How does a protein loop grip a surface that offers small hydrophobic side chains, aromatic rings and exposed backbone side by side? It must cover the nonpolar patches while giving any buried polar group a hydrogen-bond partner. That is the problem posed by this bacterial DUF3343 domain-containing protein, and our binder is a nanobody. All structures and binding outcomes here come from computation, not measurement.

Target: MRYGVIAFDSTHAAIHAEKRLKARCKVSMMPTPRQITASCGISIRFFPDDLGVVREELAALGSSRLYAIYGIADDGSIHPV

Starting nanobody: QVQLQESGGGLVQAGGSLRLSCAASGGLSRFKGLAWFRQAPGKAREFAAGISTKDGSTDYEDSVKGRFTISRDNAKNTMYLQMNSLKPEDTAVYYCAAGRMLINGKISDANGYNYWGKGTQVTVSS

Folding the sequences together gives this model.
């Protein structure tokens, strides 16, 4: 995968997750890819090497409907990771 | 953590029926798509049946249409696949899948499914 994307059910969830992740790794906000049918138009981009840290931090947010994690391939295709 | 657990697979004669169940820990209401995929020996995993949680619409692969029915019971947090008029070519491992989001709005796109069961074997003898 070229980079990772975290999509969210709400803007609050996206902002909260970004604050936590910034303490651990490089992340940036981005528009949610149009192919992803999400309630929130804001997503978080992360480097592939940080997937372990991303999973760890998002698991700590609890079991609610907050997020889904995807990989973006070189051809732009989207895959769950 | 969300876990999906299939049950109801087994050996059945051609023309027979089976009902598969998929129990979802933490409930079904958190997902936008619910589906069954299947993988026959030596073949790629393929979409069999799916249901959108938004409007209850269903989709089926052509080879199972009219024979398989997907349904759900939100109170029991369980999805079902009723399989009737089974054929030897229906022999496969059947996986339940759940997606928090859909890719391209398609229930049939496997890339929209973030959670997968371990699979249950269905074998249809001639």

Numbering runs sequentially along each chain. The nanobody initially touches the target through CDR1, with Arg30 and Lys32, and CDR3, with residues 100 to 104 and Asn111. Each variant is built on, and compared with, the current lead, beginning with this design.

## Variant 1: R30Y+I103T

The binder's Arg30 hydrogen-bonds to the backbone of target Ser63 and lies against Arg65, while Ile103 rests on target Ile36 and Tyr70. The predicted takeaway for R30Y+I103T is that binding deteriorates. No reliable pose emerges. The smaller, polar threonine may cover the hydrophobic patch poorly, though either mutation could be responsible.

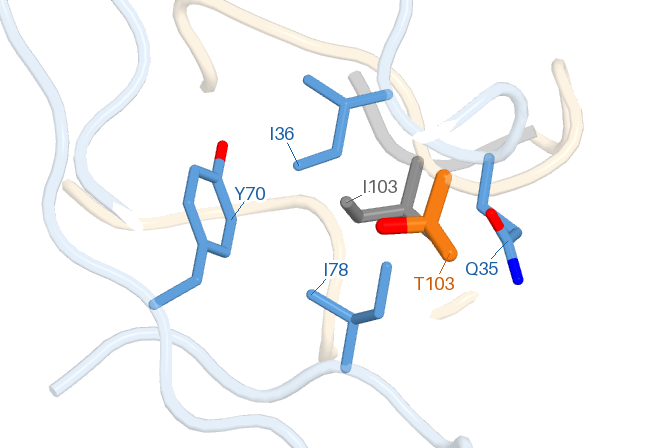
I103T near target Ile36 and Tyr70, with the old side chain gray, the new one orange and target residues blue. Here and below, any dashes link polar atoms that lie close in one sampled model; a bond that most other predictions lack is treated as absent in the text.

## Variant 2: A110K+N114Q

In CDR3, Ala110 has no consistent contact, and Asn114 only grazes target Ala68, Ile69, Tyr70 and Pro80. What A110K+N114Q does to predicted binding is strengthen it, making this the current lead. Gln114 hydrogen-bonds to target Tyr70, plausibly thanks to its extra methylene. Lys110 finds no lasting partner, but its contribution cannot be separated out.

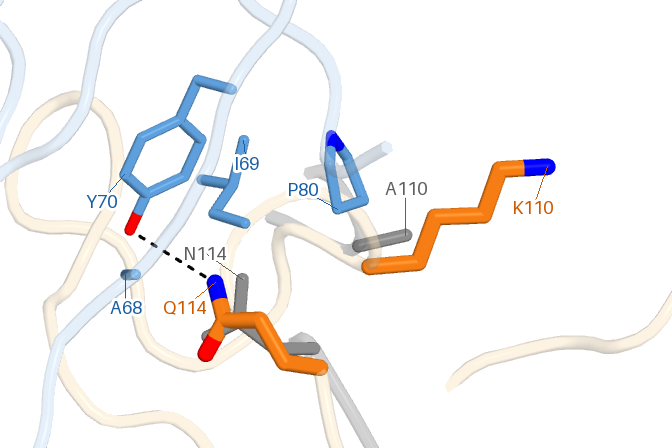
A110K+N114Q with target Ala68, Ile69, Tyr70 and Pro80.

## Variant 3: K32T+N111I

In the current lead, Lys32 hydrogen-bonds to target Ser39. Asn111 bonds to the backbone of target Ile78 and touches Pro80. Following K32T+N111I, the nanobody is predicted to bind far more weakly, and cannot be placed with confidence. Isoleucine's side chain cannot hydrogen-bond and threonine has less reach than lysine, so both polar links may be lost.

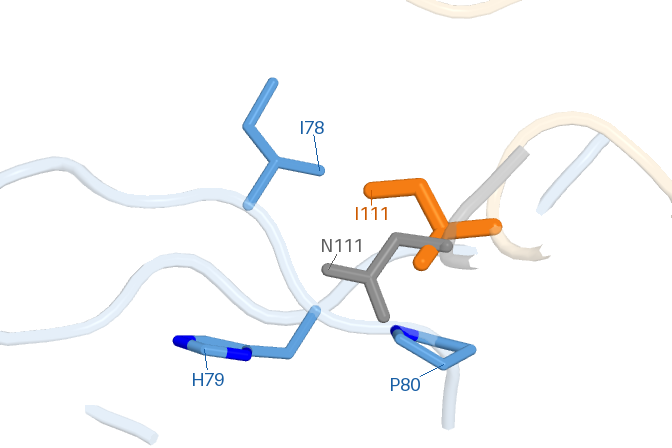
N111I beside target Ile78, His79 and Pro80.

## Variant 4: N104G

Asn104 pairs backbone to backbone with target Gln35 and also packs against it. N104G yields a much looser binder in the prediction, with no dependable pose. Glycine retains the backbone groups, so the likely cost is lost packing or a more flexible loop.

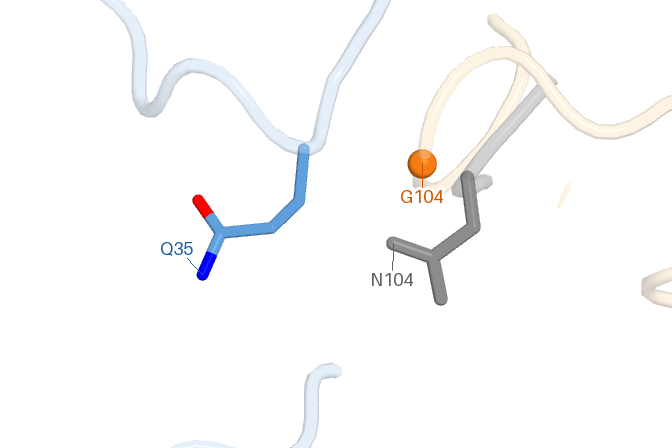
N104G next to target Gln35.

## Variant 5: R100N

Arg100 starts out salt-bridged to target Asp9, but in the current lead it simply rests on Leu66. The takeaway for R100N is that predicted binding holds steady, and the lead stays. Asn100 bonds to the backbone of target Ser64 and Tyr67 and contacts Arg65 and Tyr67, while the binder's Met101 picks up target Asp9. The positive charge appears dispensable, and extra hydrogen bonds need not bring a gain.

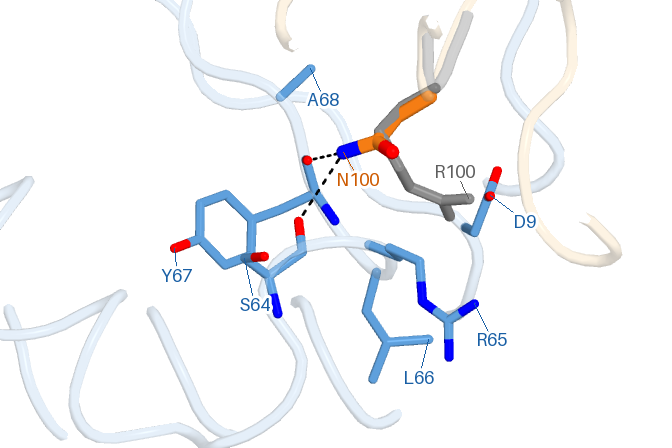
R100N with target Asp9 and Ser64 through Ala68.

## Variant 6: K32D+R100Y

These mutations replace Lys32, bonded to target Ser39, and Arg100, lying on target Leu66. What K32D+R100Y is expected to do to binding is weaken it severely. No trustworthy pose results. A short acid may miss the serine, or a rigid ring may crowd position 100; the pair leaves this unresolved.

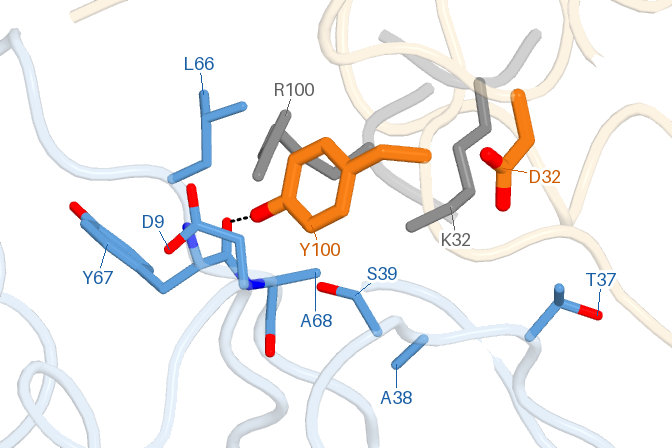
K32D+R100Y with target Asp9, Ser39 and Leu66.

## Variant 7: M101F

Met101 of CDR3 nestles among target Ala7, Phe8, Ile36, Thr37 and Ala38. Following M101F, the nanobody is predicted to bind far more strongly, and this becomes the current lead. Phe101 keeps those neighbors and adds target Asp9, Ala68 and Tyr70, although Lys32 loses its bond to target Ser39. A broad, rigid ring probably fills this largely nonpolar hollow better than a flexible chain does.

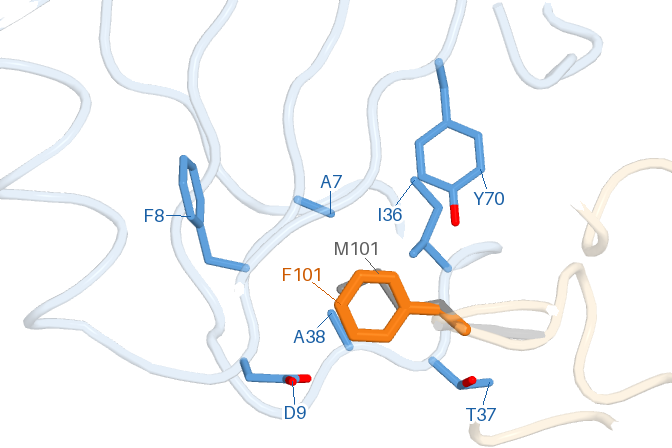
M101F among target Ala7, Phe8, Asp9, Ile36, Thr37, Ala38 and Tyr70.

## Variant 8: R30S+I107V

Arg30 now only brushes target Arg65, and Ile107 in CDR3 has no persistent contact. R30S+I107V yields a tighter binder in the prediction and is carried forward. Ser30 settles against target Leu66, while Val107 stays unengaged. Two hydrogen bonds disappear, from Arg100 to the backbone of target Tyr67 and from Gln114 to target Tyr70. Removing a positive charge near target Arg65 may help, but the contacts do not clearly explain the gain.

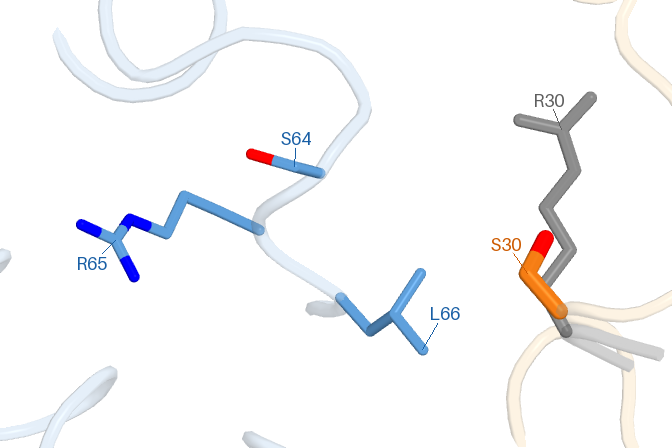
R30S near target Ser64, Arg65 and Leu66.

## Variant 9: L102I+N111H

The backbone of Leu102 makes hydrogen bonds to target Thr37, including one to its backbone. Asn111 bonds to the target's Ile78 backbone and His79, and packs against His79 and Pro80. The predicted takeaway for L102I+N111H is that binding deteriorates sharply.

Ile102 retains only the backbone pairing. His111 keeps Pro80 but exchanges the asparagine's bonds for one from its own backbone to target Tyr70. Lys32 gains packing on target Ala38 and Ser39, and Arg100 on Asp9, while Ser30, Arg100 and Phe101 each lose a contact. The disturbed hydrogen bonds at both mutated positions are plausible causes.

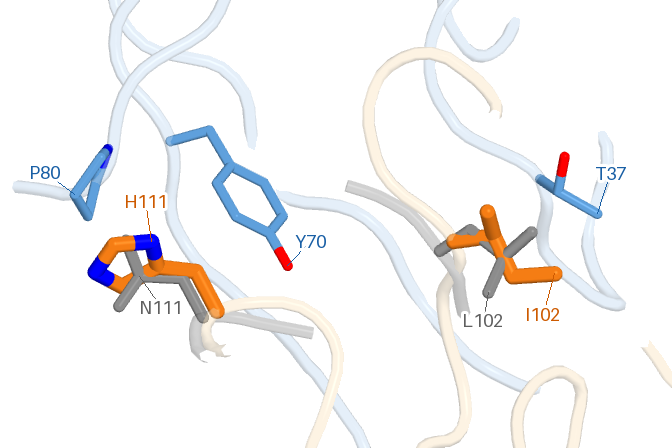
L102I+N111H with target Thr37, Tyr70 and Pro80, the old binder overlaid on the new pose.

## Variant 10: L102P+Y113I

Leu102 bonds through its backbone to target Thr37, while Tyr113 in CDR3 skims target Pro80. What L102P+Y113I does to predicted binding is weaken it greatly, leaving the pose uncertain. Proline lacks a backbone NH and restricts the chain's shape, so it likely disrupts the pairing, though Y113I may also contribute.

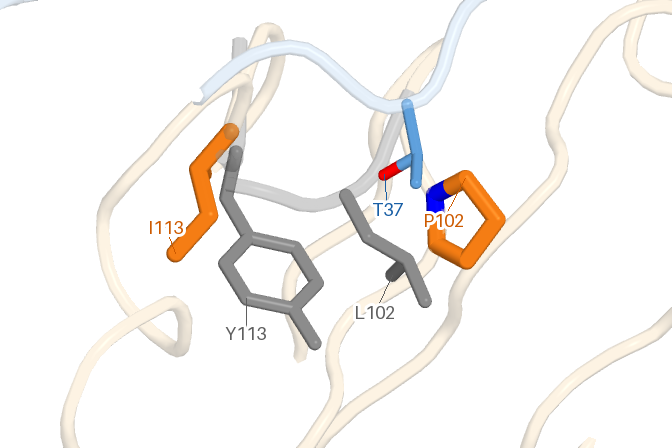
L102P+Y113I with target Thr37, the variant overlaid on the earlier design's pose.

## Variant 11: R100V+N104H

Arg100 now lies against target Tyr67 and Ala68, and Asn104 pairs with target Gln35. Following R100V+N104H, the nanobody is predicted to bind about as strongly as before, so the lead is unchanged. Val100 touches only Ala68, and Ser30 leaves target Leu66. His104 preserves both the pairing and the packing with Gln35. Given the glycine result, position 104 seems to need a side chain, though not necessarily asparagine's.

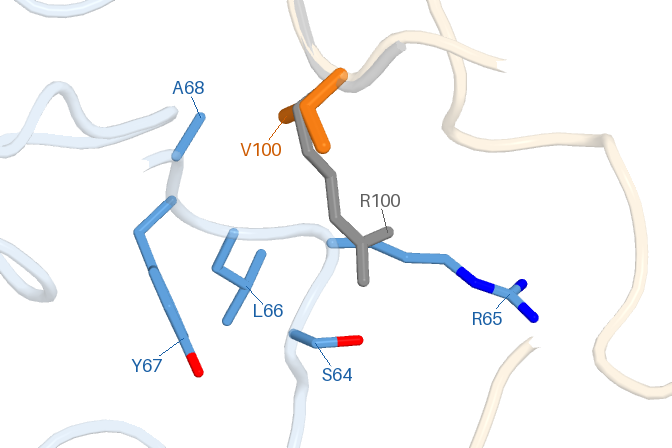
R100V beside target Ser64 through Ala68.

## Variant 12: G99A+N111D

Gly99 in CDR3 makes no regular contact, whereas Asn111 engages target Ile78, His79 and Pro80. G99A+N111D yields a looser binder in the prediction. Ala99 gains no partner, and Asp111 merely grazes those three residues and target Tyr70. Aspartate matches asparagine's shape but lacks the amide NH2, so it probably cannot bond to the Ile78 carbonyl. Alanine could also strain the loop.

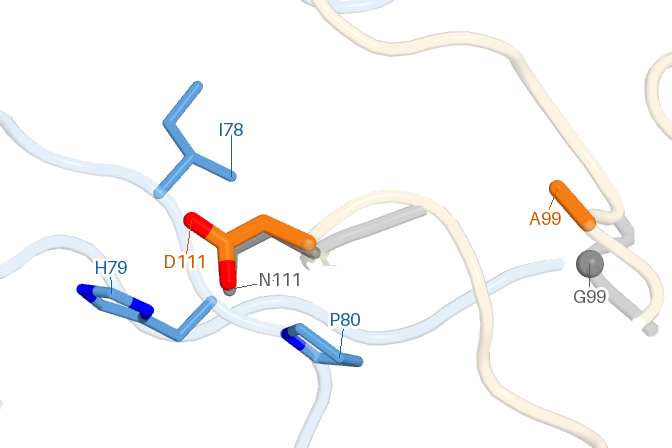
G99A+N111D with target Ile78, His79 and Pro80.

## Variant 13: F101M+Q114N

Both mutations restore starting residues. Phe101 occupies the hollow around target Ala7 and Ile36, and Gln114 rests on target Pro80. The takeaway for F101M+Q114N is that predicted binding deteriorates greatly. Met101 misses target Asp9 and Tyr67, and Asn114 makes only glancing contacts. Lys32 regains target Ser39, but Arg100 loses Ala68 and Asn111 its bond to His79. Since M101F alone gave a large gain, losing the ring is probably the main cost.

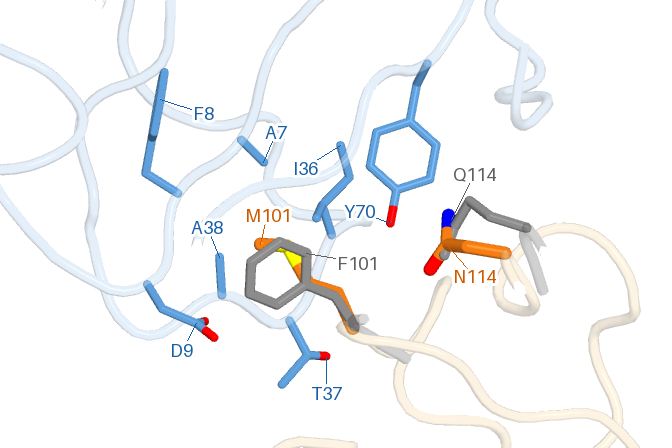
F101M+Q114N with target Ala7, Phe8, Asp9, Ile36, Thr37, Ala38 and Tyr70.

## Variant 14: Q114E

Gln114 leans on target Pro80. What Q114E does to predicted binding is leave it essentially as is, and the lead keeps glutamine. Glu114 just brushes target Ala68 and Pro80, and Asn111 stops packing on Pro80. This position seems peripheral enough to accept a charge.

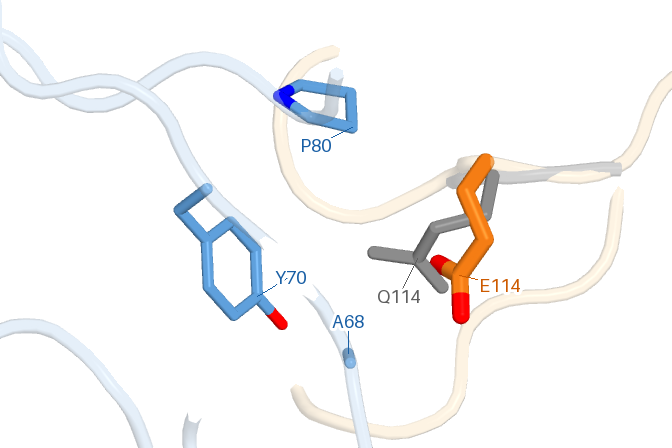
Q114E near target Ala68, Tyr70 and Pro80.

## Variant 15: N111W

Asn111 holds hydrogen bonds to the target's Ile78 backbone and His79, and touches Pro80. Following N111W, the nanobody is predicted to bind far more weakly. Trp111 loses both bonds, keeps Pro80 and bonds through its backbone to target Tyr70, while Arg100 gains target Leu66. This single mutation isolates position 111, and suggests that bulk cannot replace a small, well-placed amide.

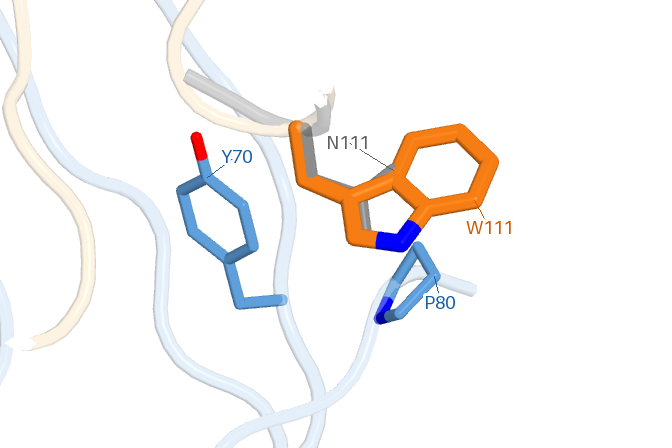
N111W with target Tyr70 and Pro80, the old binder overlaid on the new pose.

## Variant 16: R100Y+L102I

Arg100 contacts target Tyr67 and Ala68, and the Leu102 backbone engages target Thr37. R100Y+L102I yields a looser binder in the prediction. Tyr100 lies against target Asp9 and Arg65 instead, and Ile102 again keeps only the backbone pairing. Lys32 gains target Ala38 and Ser39, but Ser30 loses Leu66, and Phe101 loses Asp9 and Thr37. Either the new ring or the β-branched isoleucine may unseat the neighboring Phe101.

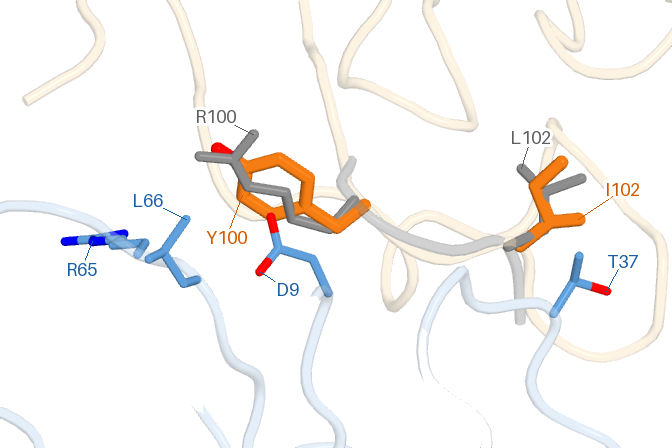
R100Y+L102I with target Asp9, Thr37, Arg65 and Leu66, the old binder overlaid on the new pose.

## The resulting design

The best design is variant 8, carrying R30S+M101F+I107V+A110K+N114Q. It is predicted to bind far more strongly than the starting nanobody, with a confidently modelled interface.

Final nanobody: QVQLQESGGGLVQAGGSLRLSCAASGGLSSFKGLAWFRQAPGKAREFAAGISTKDGSTDYEDSVKGRFTISRDNAKNTMYLQMNSLKPEDTAVYYCAAGRFLINGKVSDKNGYQYWGKGTQVTVSS

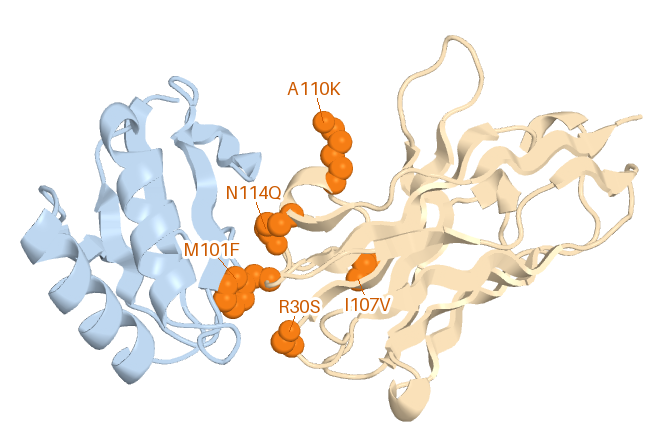
The final complex, with the target pale blue, the binder pale orange and side chains that differ from the start as orange spheres.

The predictions favor an interface carried by CDR3. At binder position 101 they favor phenylalanine, filling the hollow lined by target residues 7 to 9, 36 to 38, Tyr67 and Ala68. At 111 they favor asparagine, whose amide engages the target's Ile78 backbone and His79; every replacement tried fares worse, though only tryptophan is tested alone.

Between these anchors, the models favor backbone pairing from Leu102 to target Thr37 and from Asn104 or His104 to target Gln35, with hydrophobic Ile103 covering target Ile36 and Tyr70. The edges appear more forgiving: position 100 accepts arginine, asparagine or valine, 114 accepts glutamine or glutamate, and a small serine fits at 30.

Avoid glycine at 104 and bulk at 111. On the weaker evidence of paired mutations, also avoid proline or isoleucine at 102, threonine at 103, tyrosine at 30 or 100, and threonine or aspartate at 32.